Target, a DUF5678 domain-containing protein (or one domain of it) from an unclassified Caudoviricetes virus: METIFKKERAYFEKKLPEFLKDHRNQIVAIEDEHVIGFFQSMDEALENLIYEMHKKPGTFIVQKVIPLEEELAVVTRVHF

Starting nanobody: QVQLQESGGGLVQAGGSLRLSCAASGSTSSIKIMGWYRQAPGKQRELLASISSSGRTEYADSVKDRFTISRDNAKNTVYLQINSLKPEDTAVYYCNSLSFGPGGRLEEYWGQGTQVTVSS

Modelled complex:
């Protein structure tokens, strides 16, 4: 079982109600337990994080700001 | 899911050059960034160079004068040209990809590595 980024994922889920107020459908980037940015697309997020901010790929997560039930529904459809 | 296969490693004398290749297969349209790392025995794996889907590149300071990353989109292959090799460049060289996955999460894939050995 993969446990990498467990605290970052927990932080995302805790903060998600706040993120949904102003950042729905945006991409949030999280390092440890703080937001390092919001972005309009995954391409924008990754290029900013890697090339402008010089973050190492293994030190942050990026996640689309959508309700958890929408995230789970997408995964379920892919498997069926 | 993405599969990565490195090639082009080998034994080379100091001052020599090699061209490493990383062929990607599977869900290659989901790849956003590809990169080259290396790991010498007893050392941590280090990022050397990366290239984004838009063609933007980045290099570690330690290699930016000697290494060049490039890609061939038709072949889904990324290259690392490694010049002016030194014994301290001896390592296993790994290809890596960052891909967009289900639920809007970033997923990381690794190749098995190719050995580069630089003799003095």
């Amino acid at each position: 079982m993969e446990t990498i980024f467990k605290k970052e994922r927990a932080y995302f889920e805790k903060k998600l109600p706040e993120f949904l107020k102003d950042h729905r459908n945006q991409i949030v980037a999280i390092e440890d337990e703080h937001v390092i940015g919001f972005f309009q697309s995954m391409d924008e997020a990754l290029e900013n994080l890697i090339y402008e901010m010089h973050k190492k790929p293994g030190t942050f997560i990026v996640q689309k700001v959508i309700p958890l039930e929408e995230e789970l529904a997408v995964v379920t459809r892919v498997h069926f | 899911q993405v599969q990565l296969q490195e090639s082009g490693g080998g034994l080379v004398q100091a001052g020599g050059s090699l061209r490493l290749s990383c062929a990607a297969s599977g869900s290659t349209s989901s790849i956003k960034i590809m990169g080259w790392y290396r790991q010498a025995p007893g050392k941590q794996r280090e990022l050397l160079a990366s290239i984004s889907s838009s063609g933007r590149t980045e290099y570690a300071d330690s290699v930016k004068d000697r290494f060049t990353i490039s890609r061939d989109n038709a072949k889904n292959t990324v290259y690392l040209q490694i010049n002016s090799l030194k014994p301290e460049d001896t390592a296993v060289y790994y290809c890596n990809s960052l891909s967009f996955g289900p639920g809007g999460r970033l997923e990381e894939y690794w190749g098995q590595g190719t050995q580069v050995t630089v003799s003095s």

The site combined a helical face of the target, carrying M42, D43, L46, E47, I50, Y51 and E52, with a nearby strand running through V62, Q63 and K64. The nanobody's CDR1 and CDR2 lay against the helix, while CDR3 reached across to the strand. Numbering is sequential along each chain, with no antibody scheme, and all mutations are in the nanobody. All structures and binding effects here came from prediction, and none was measured in a lab. Each design was built on and compared with the best one so far, which I call the working design.

In silico, the P102L+G104R variant's affinity was on par with the starting nanobody's. In CDR3, P102 had no steady partner, and leucine there reached target H79. G104 had only grazed the target around the strand, whereas arginine put a positive charge near target R9. A small gain and a repulsion may have cancelled, and neither mutation was kept.

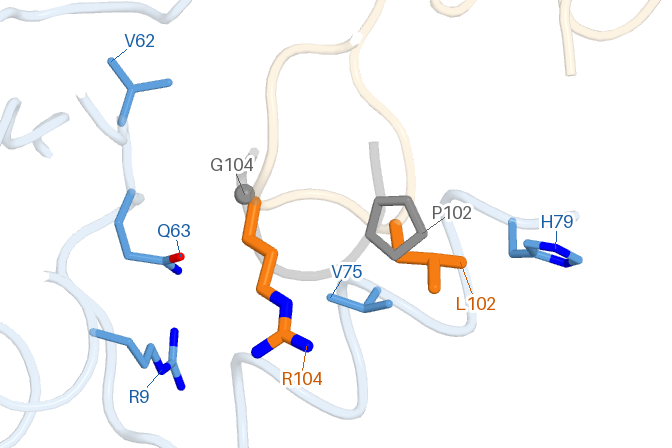
P102L+G104R near target R9, V62 and H79, with the old binder laid onto the new pose, old side chains gray, new ones orange and target residues blue. These views use one predicted model apiece and draw its polar contacts as dashes; the discussion ignores those that don't recur across predictions.

With I33L+G103T in place, predicted binding fell. I33 in CDR1 had rested against target L46 and I50, and the backbone of G103 in CDR3 had hydrogen bonded to target Q63. The variant could not be placed reliably. Leucine branches differently from isoleucine and threonine restricts the backbone more than glycine, so either could have spoiled the fit.

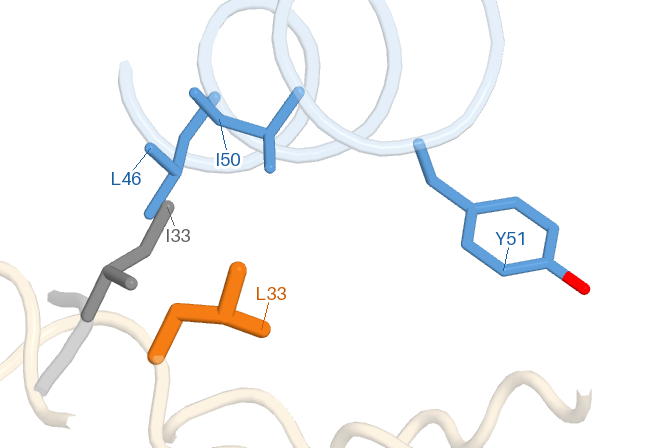
I33L with target L46, I50 and Y51.

Next came R56Y, which was predicted to reduce binding. This CDR2 arginine had lain against target Y51, hydrogen bonded to it through the backbone and formed a salt bridge with target E52. No trustworthy pose emerged for the variant, but tyrosine cannot supply a salt bridge, so the positive charge probably mattered beside this acidic stretch.

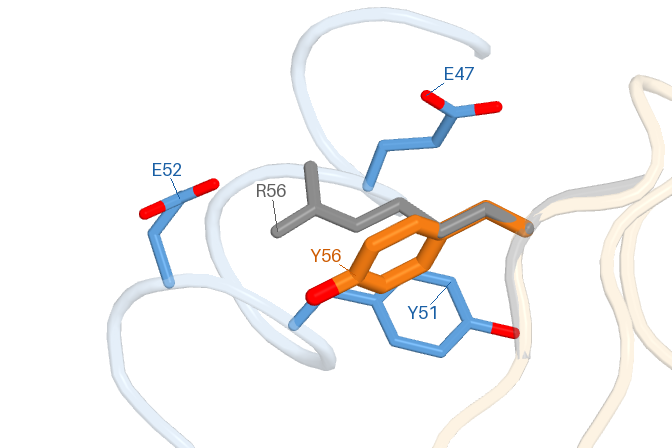
R56Y laid onto the earlier design's pose, beside target E47, Y51 and E52.

The computed affinity of G104D+R105W+L106Q declined relative to the working design. In CDR3, R105 had paired with target E71 despite sitting near the like charge of target R9, and L106 had nestled against target L46 and V62. The new pose was uncertain. Removing the cation, making the leucine polar and adding an acid at the lightly touching position 104 were all plausible costs.

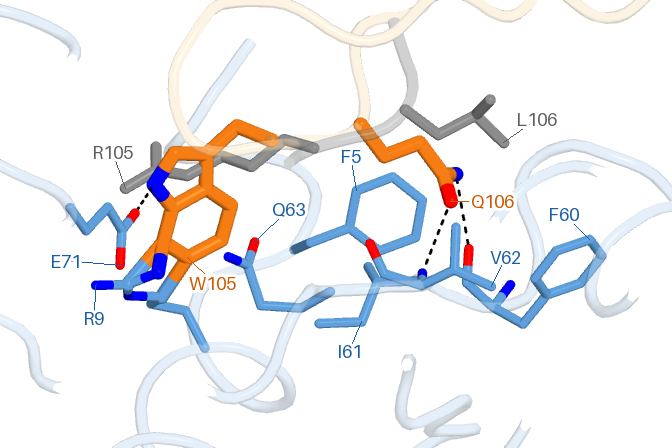
R105W+L106Q among target R9, F60, V62, Q63 and E71.

With E58I in place, modelled binding stayed level. E58 in CDR2 had leaned on target Y51, and isoleucine touched both Y51 and I50. Elsewhere, nanobody K32 picked up target M42 and nanobody R56 picked up target E47. The acid looked dispensable, but the extra contacts brought no clear benefit, so the working design was unchanged.

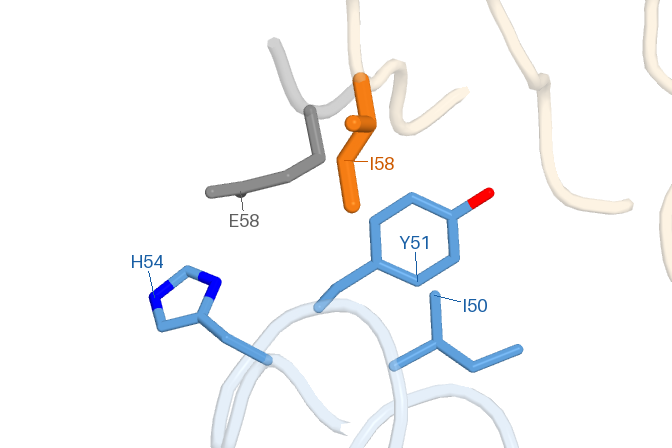
E58I beside target I50, Y51 and H54.

The prediction for S50G+S52G was weaker binding. Both CDR2 serines had hydrogen bonded to the helix: S50 to target Y51, and S52 to target E47 and, through the backbone, Y51. The variant had no dependable placement. Glycines remove the hydroxyls and loosen the backbone, which would be expected to undermine this polar network.

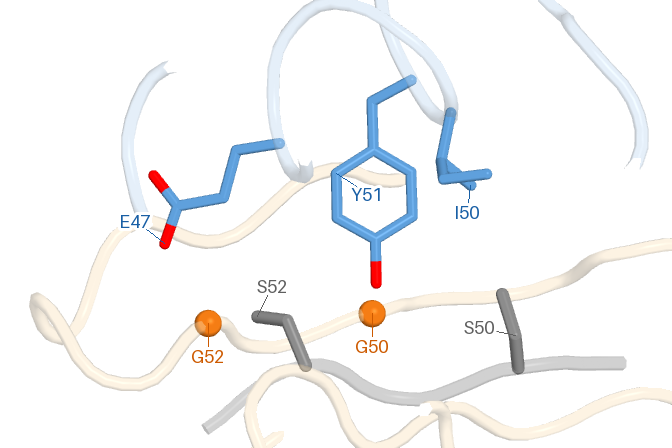
S50G+S52G with target E47, I50 and Y51.

In silico, K32L+S52G also lost affinity against the working design. K32 in CDR1 had formed a salt bridge with target D43 while lying against L46. Leucine could offer the nonpolar contact but nothing for the aspartate. With the pose unresolved and the S52 hydroxyl gone again, the loss could not be pinned on position 32.

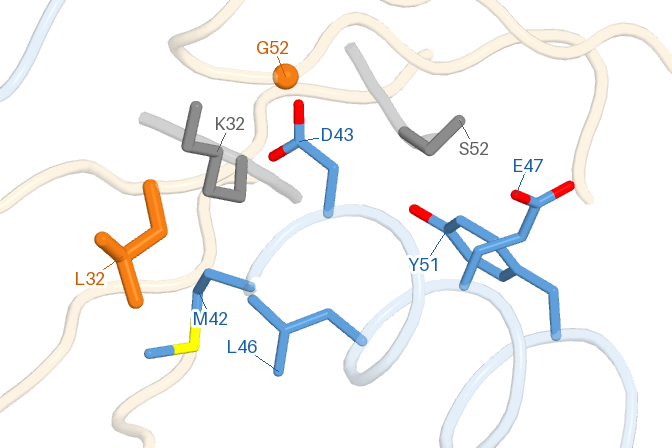
K32L+S52G with target M42, D43, L46, E47 and Y51.

With R105K in place, predicted binding held steady. The arginine had sat between target R9 and E71, whereas lysine formed a salt bridge with target E2 and touched F5. Nanobody G104 gained a backbone hydrogen bond with target V62, and nanobody L106 reached target P57. The cation seemed able to trade one acidic partner for another, and the working design kept its arginine.

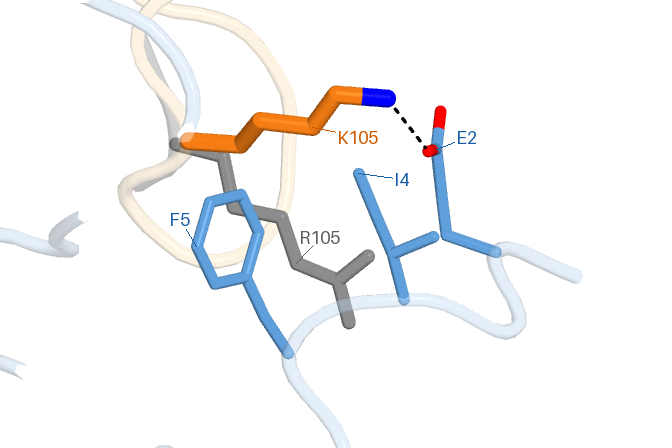
R105K near target E2, I4 and F5, with the old binder laid onto the new pose.

S52G+R105G+L106Y came back with reduced predicted binding. It removed the serine's hydrogen bond to target E47 and the arginine's salt bridge to target E71, and put a bulky ring where leucine had met target L46 and V62. No convincing pose was found, and any of these changes might have been responsible.

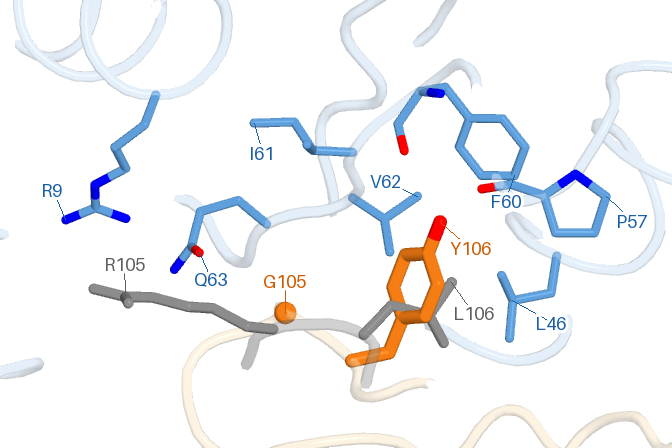
R105G+L106Y laid onto the earlier design's pose, near target R9, L46, F60 and V62.

The L106A variant's computed affinity dropped below that of the working design. Its pose was unreliable too, but this time the mutation stood alone. Alanine is too short to span target L46 and V62 as leucine had, which suggested that filling this hydrophobic patch between helix and strand helped anchor CDR3.

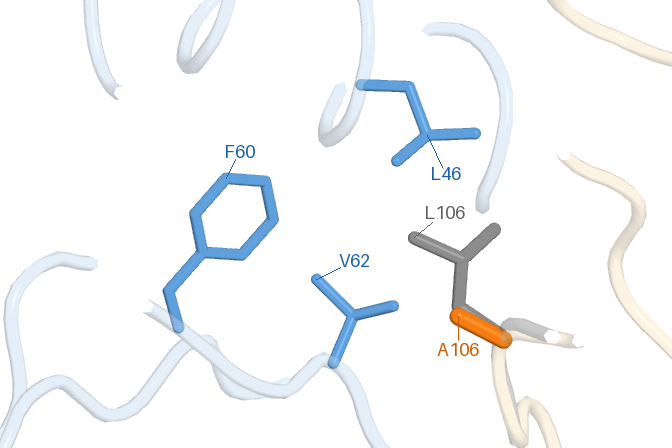
L106A laid onto the earlier design's pose, with target L46, F60 and V62.

With S53N+L98W in place, modelled binding was essentially unchanged. Position 53 in CDR2 only brushed target D43 as either residue. In CDR3, tryptophan kept L98's contact with target P57 and extended to G58. The K32 and R56 contacts seen with E58I reappeared, while nanobody S54 lost its hydrogen bond to target E47. There seemed to be room for larger side chains here, but neither was carried forward.

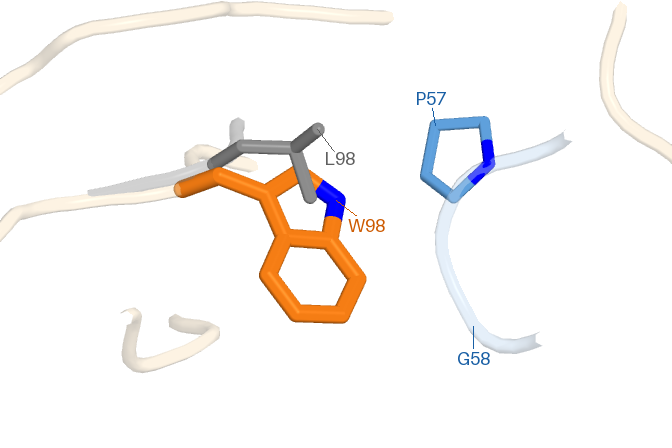
L98W against target P57 and G58.

For S54N+E58V, the predicted call was reduced binding. S54 had hydrogen bonded to target E47, and E58 had touched target Y51. Asparagine might have been too long for the serine's geometry, or valine too short to cover the ring, but the pose was too uncertain to tell.

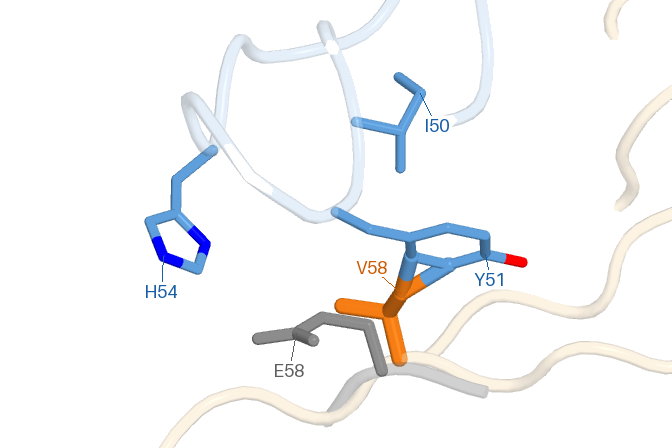
E58V beside target I50, Y51 and H54.

In silico, I33T+R105E was about level with the working design, though its placement on the target was doubtful. Threonine made the residue facing target L46 and I50 smaller and more polar, and glutamate reversed the charge between target R9 and E71. The old contacts did not explain the tie, so I would not read it as tolerance. Neither mutation was kept.

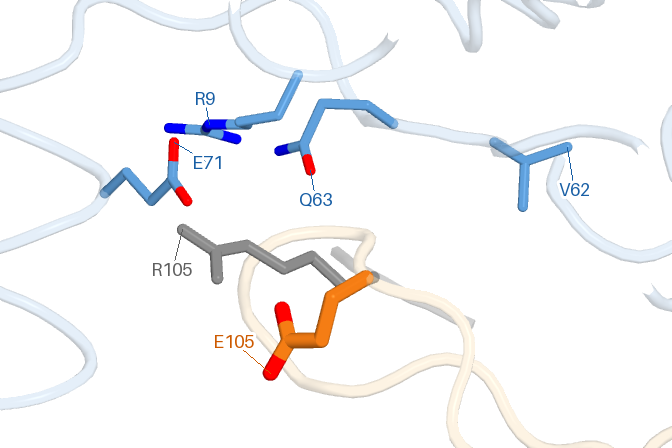
R105E laid onto the earlier design's pose, near target R9, V62, Q63 and E71.

With G103D+L106N in place, predicted binding went down, and the complex could not be modelled with confidence. Aspartate replaced the glycine whose backbone had bonded to target Q63, and asparagine put an amide where leucine had met target L46 and V62. The latter fitted the pattern of the other L106 replacements, although G103D may have contributed.

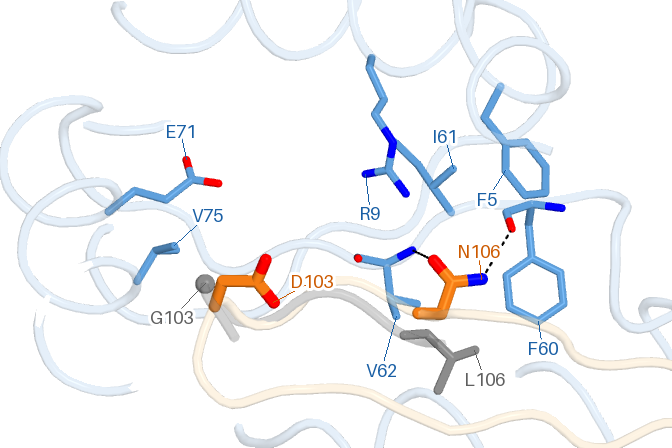
G103D+L106N among target R9, F60, V62, E71 and V75.

S50N+E58L was predicted to enhance binding by a large margin, and it became the working design. Asparagine preserved the hydrogen bond from position 50 to target Y51, and leucine took over the glutamate's contact with that ring. Nanobody K32, R56 and R105 gained contacts with target M42, E47 and R9 respectively, while the bond from nanobody S54 to target E47 was lost.

A polar partner for the tyrosine's hydroxyl and a nonpolar one for its ring made chemical sense, but the contacts changed too little to explain so large a gain. E58I had been neutral, so simply removing the acid was probably not enough, and neither mutation could be credited alone.

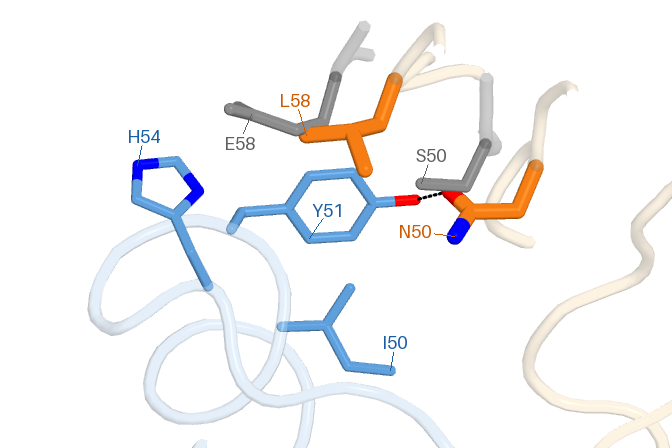
S50N+E58L around target I50, Y51 and H54.

The computed affinity of K32N+T57Y+G104P improved over the working design, and all three were carried forward. N32 kept the lysine's contacts with target M42 and L46, and hydrogen bonded to D43 in place of the salt bridge. Position 57 in CDR2 only skimmed target Y51, before and after. Nanobody S52 and S54 regained hydrogen bonds to target E47, while nanobody R56 lost a salt bridge to it.

The most visible change was at 104. In the working design, the glycine had a backbone hydrogen bond with target K64. Proline kept that bond and added contact with target Q63, K64, I66 and E71. Its ring may also have stiffened CDR3 in a suitable shape, though its share of the gain was not isolated.

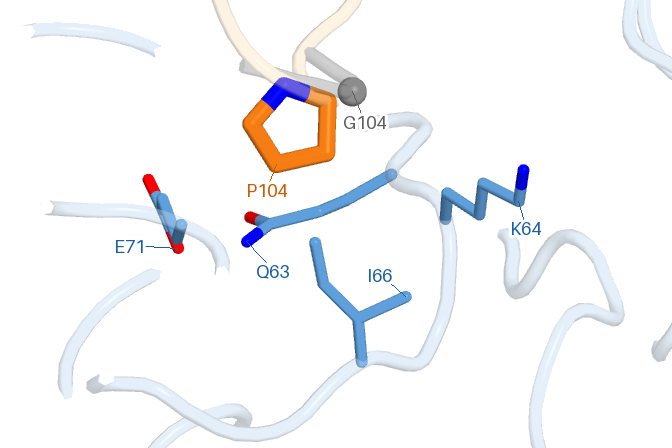
G104P against target Q63, K64, I66 and E71.

With S53K+L106F in place, predicted binding fell sharply. K53 gained a salt bridge with target D43, which the serine had hardly reached. L106 had by then been touching target M42, L46 and V62, with a backbone hydrogen bond to V62, and phenylalanine retained only the side-chain contact with V62. Nanobody F100 picked up target L46 and V62 and nanobody N50 settled against target Y51, but P104 lost its packing against target K64 and I66. The larger ring probably pushed CDR3 out of position, although the lysine could not be cleared.

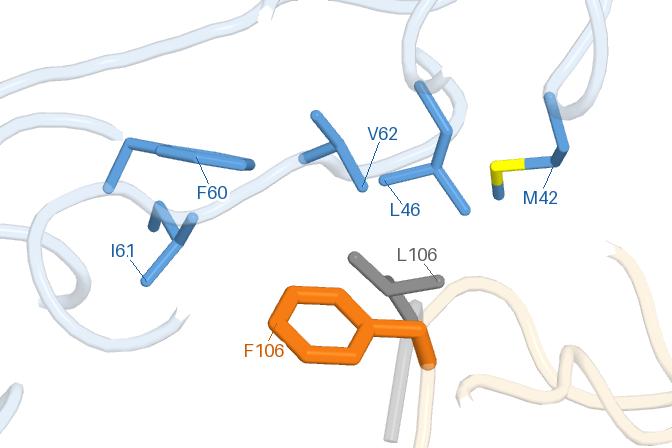
L106F with target M42, L46, F60, I61 and V62.

S53L on its own was predicted to enhance binding, and it became the working design. Like the serine, leucine made only glancing contact with target D43. The gain in contacts lay elsewhere, with nanobody N50 now resting against target Y51 as well as hydrogen bonding to it. That had also happened in S53K+L106F, so it was hardly a full explanation, and the benefit may have come indirectly through the shape of CDR2.

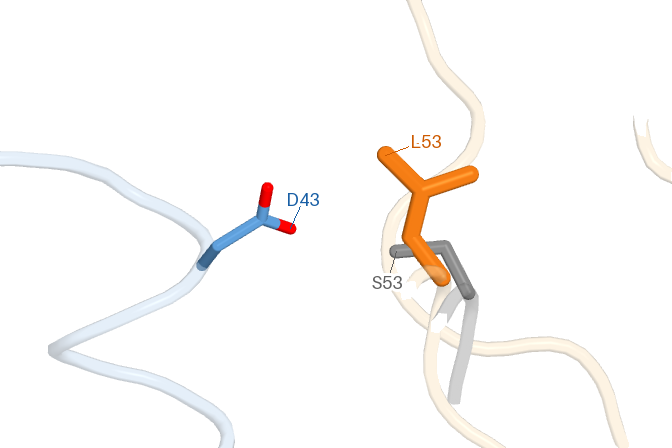
S53L beside target D43.

The best design overall carried K32N+S50N+S53L+T57Y+E58L+G104P. It had a confidently modelled interface and was predicted to bind far better than the starting nanobody.

Final sequence: QVQLQESGGGLVQAGGSLRLSCAASGSTSSINIMGWYRQAPGKQRELLANISLSGRYLYADSVKDRFTISRDNAKNTVYLQINSLKPEDTAVYYCNSLSFGPGPRLEEYWGQGTQVTVSS

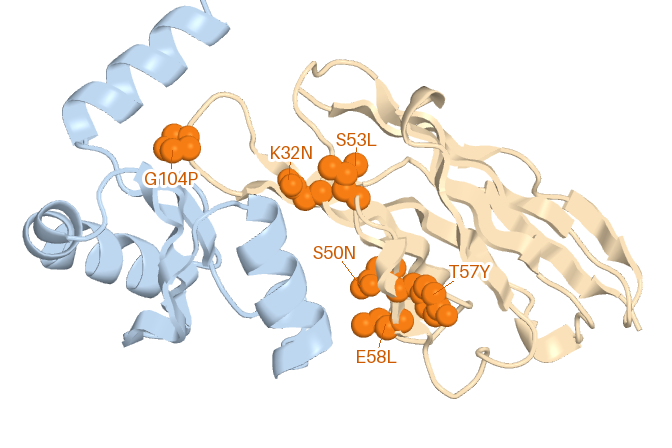
The final complex, with the target pale blue, the binder pale orange and side chains that differ from the start as orange spheres.

On the helix, the predictions favored surrounding target Y51 and E47 with a mix of polar and nonpolar partners. That meant a hydrogen-bonding N50 together with L58, small hydroxyl side chains at 52 and 54, and R56 to cover the ring and pair with target E52. Nearby, I33 covered target L46 and I50, and a neutral amide at 32 was enough for target D43. Leucine at 53 helped for reasons that remained unclear.

Toward the strand, the predictions favored leucine at 106 in the hydrophobic patch formed by target M42, L46 and V62, with F100 alongside and L98 against target P57. P104 and L106 made backbone hydrogen bonds with target K64 and V62, and a cation at 105 could find an acidic partner as either arginine or lysine.

The clearest things to avoid were shrinking L106 and trading R56 for tyrosine. Every design with a polar or aromatic residue at 106, glycine at 52 or a replacement for G103 also lost predicted affinity, though always alongside other mutations.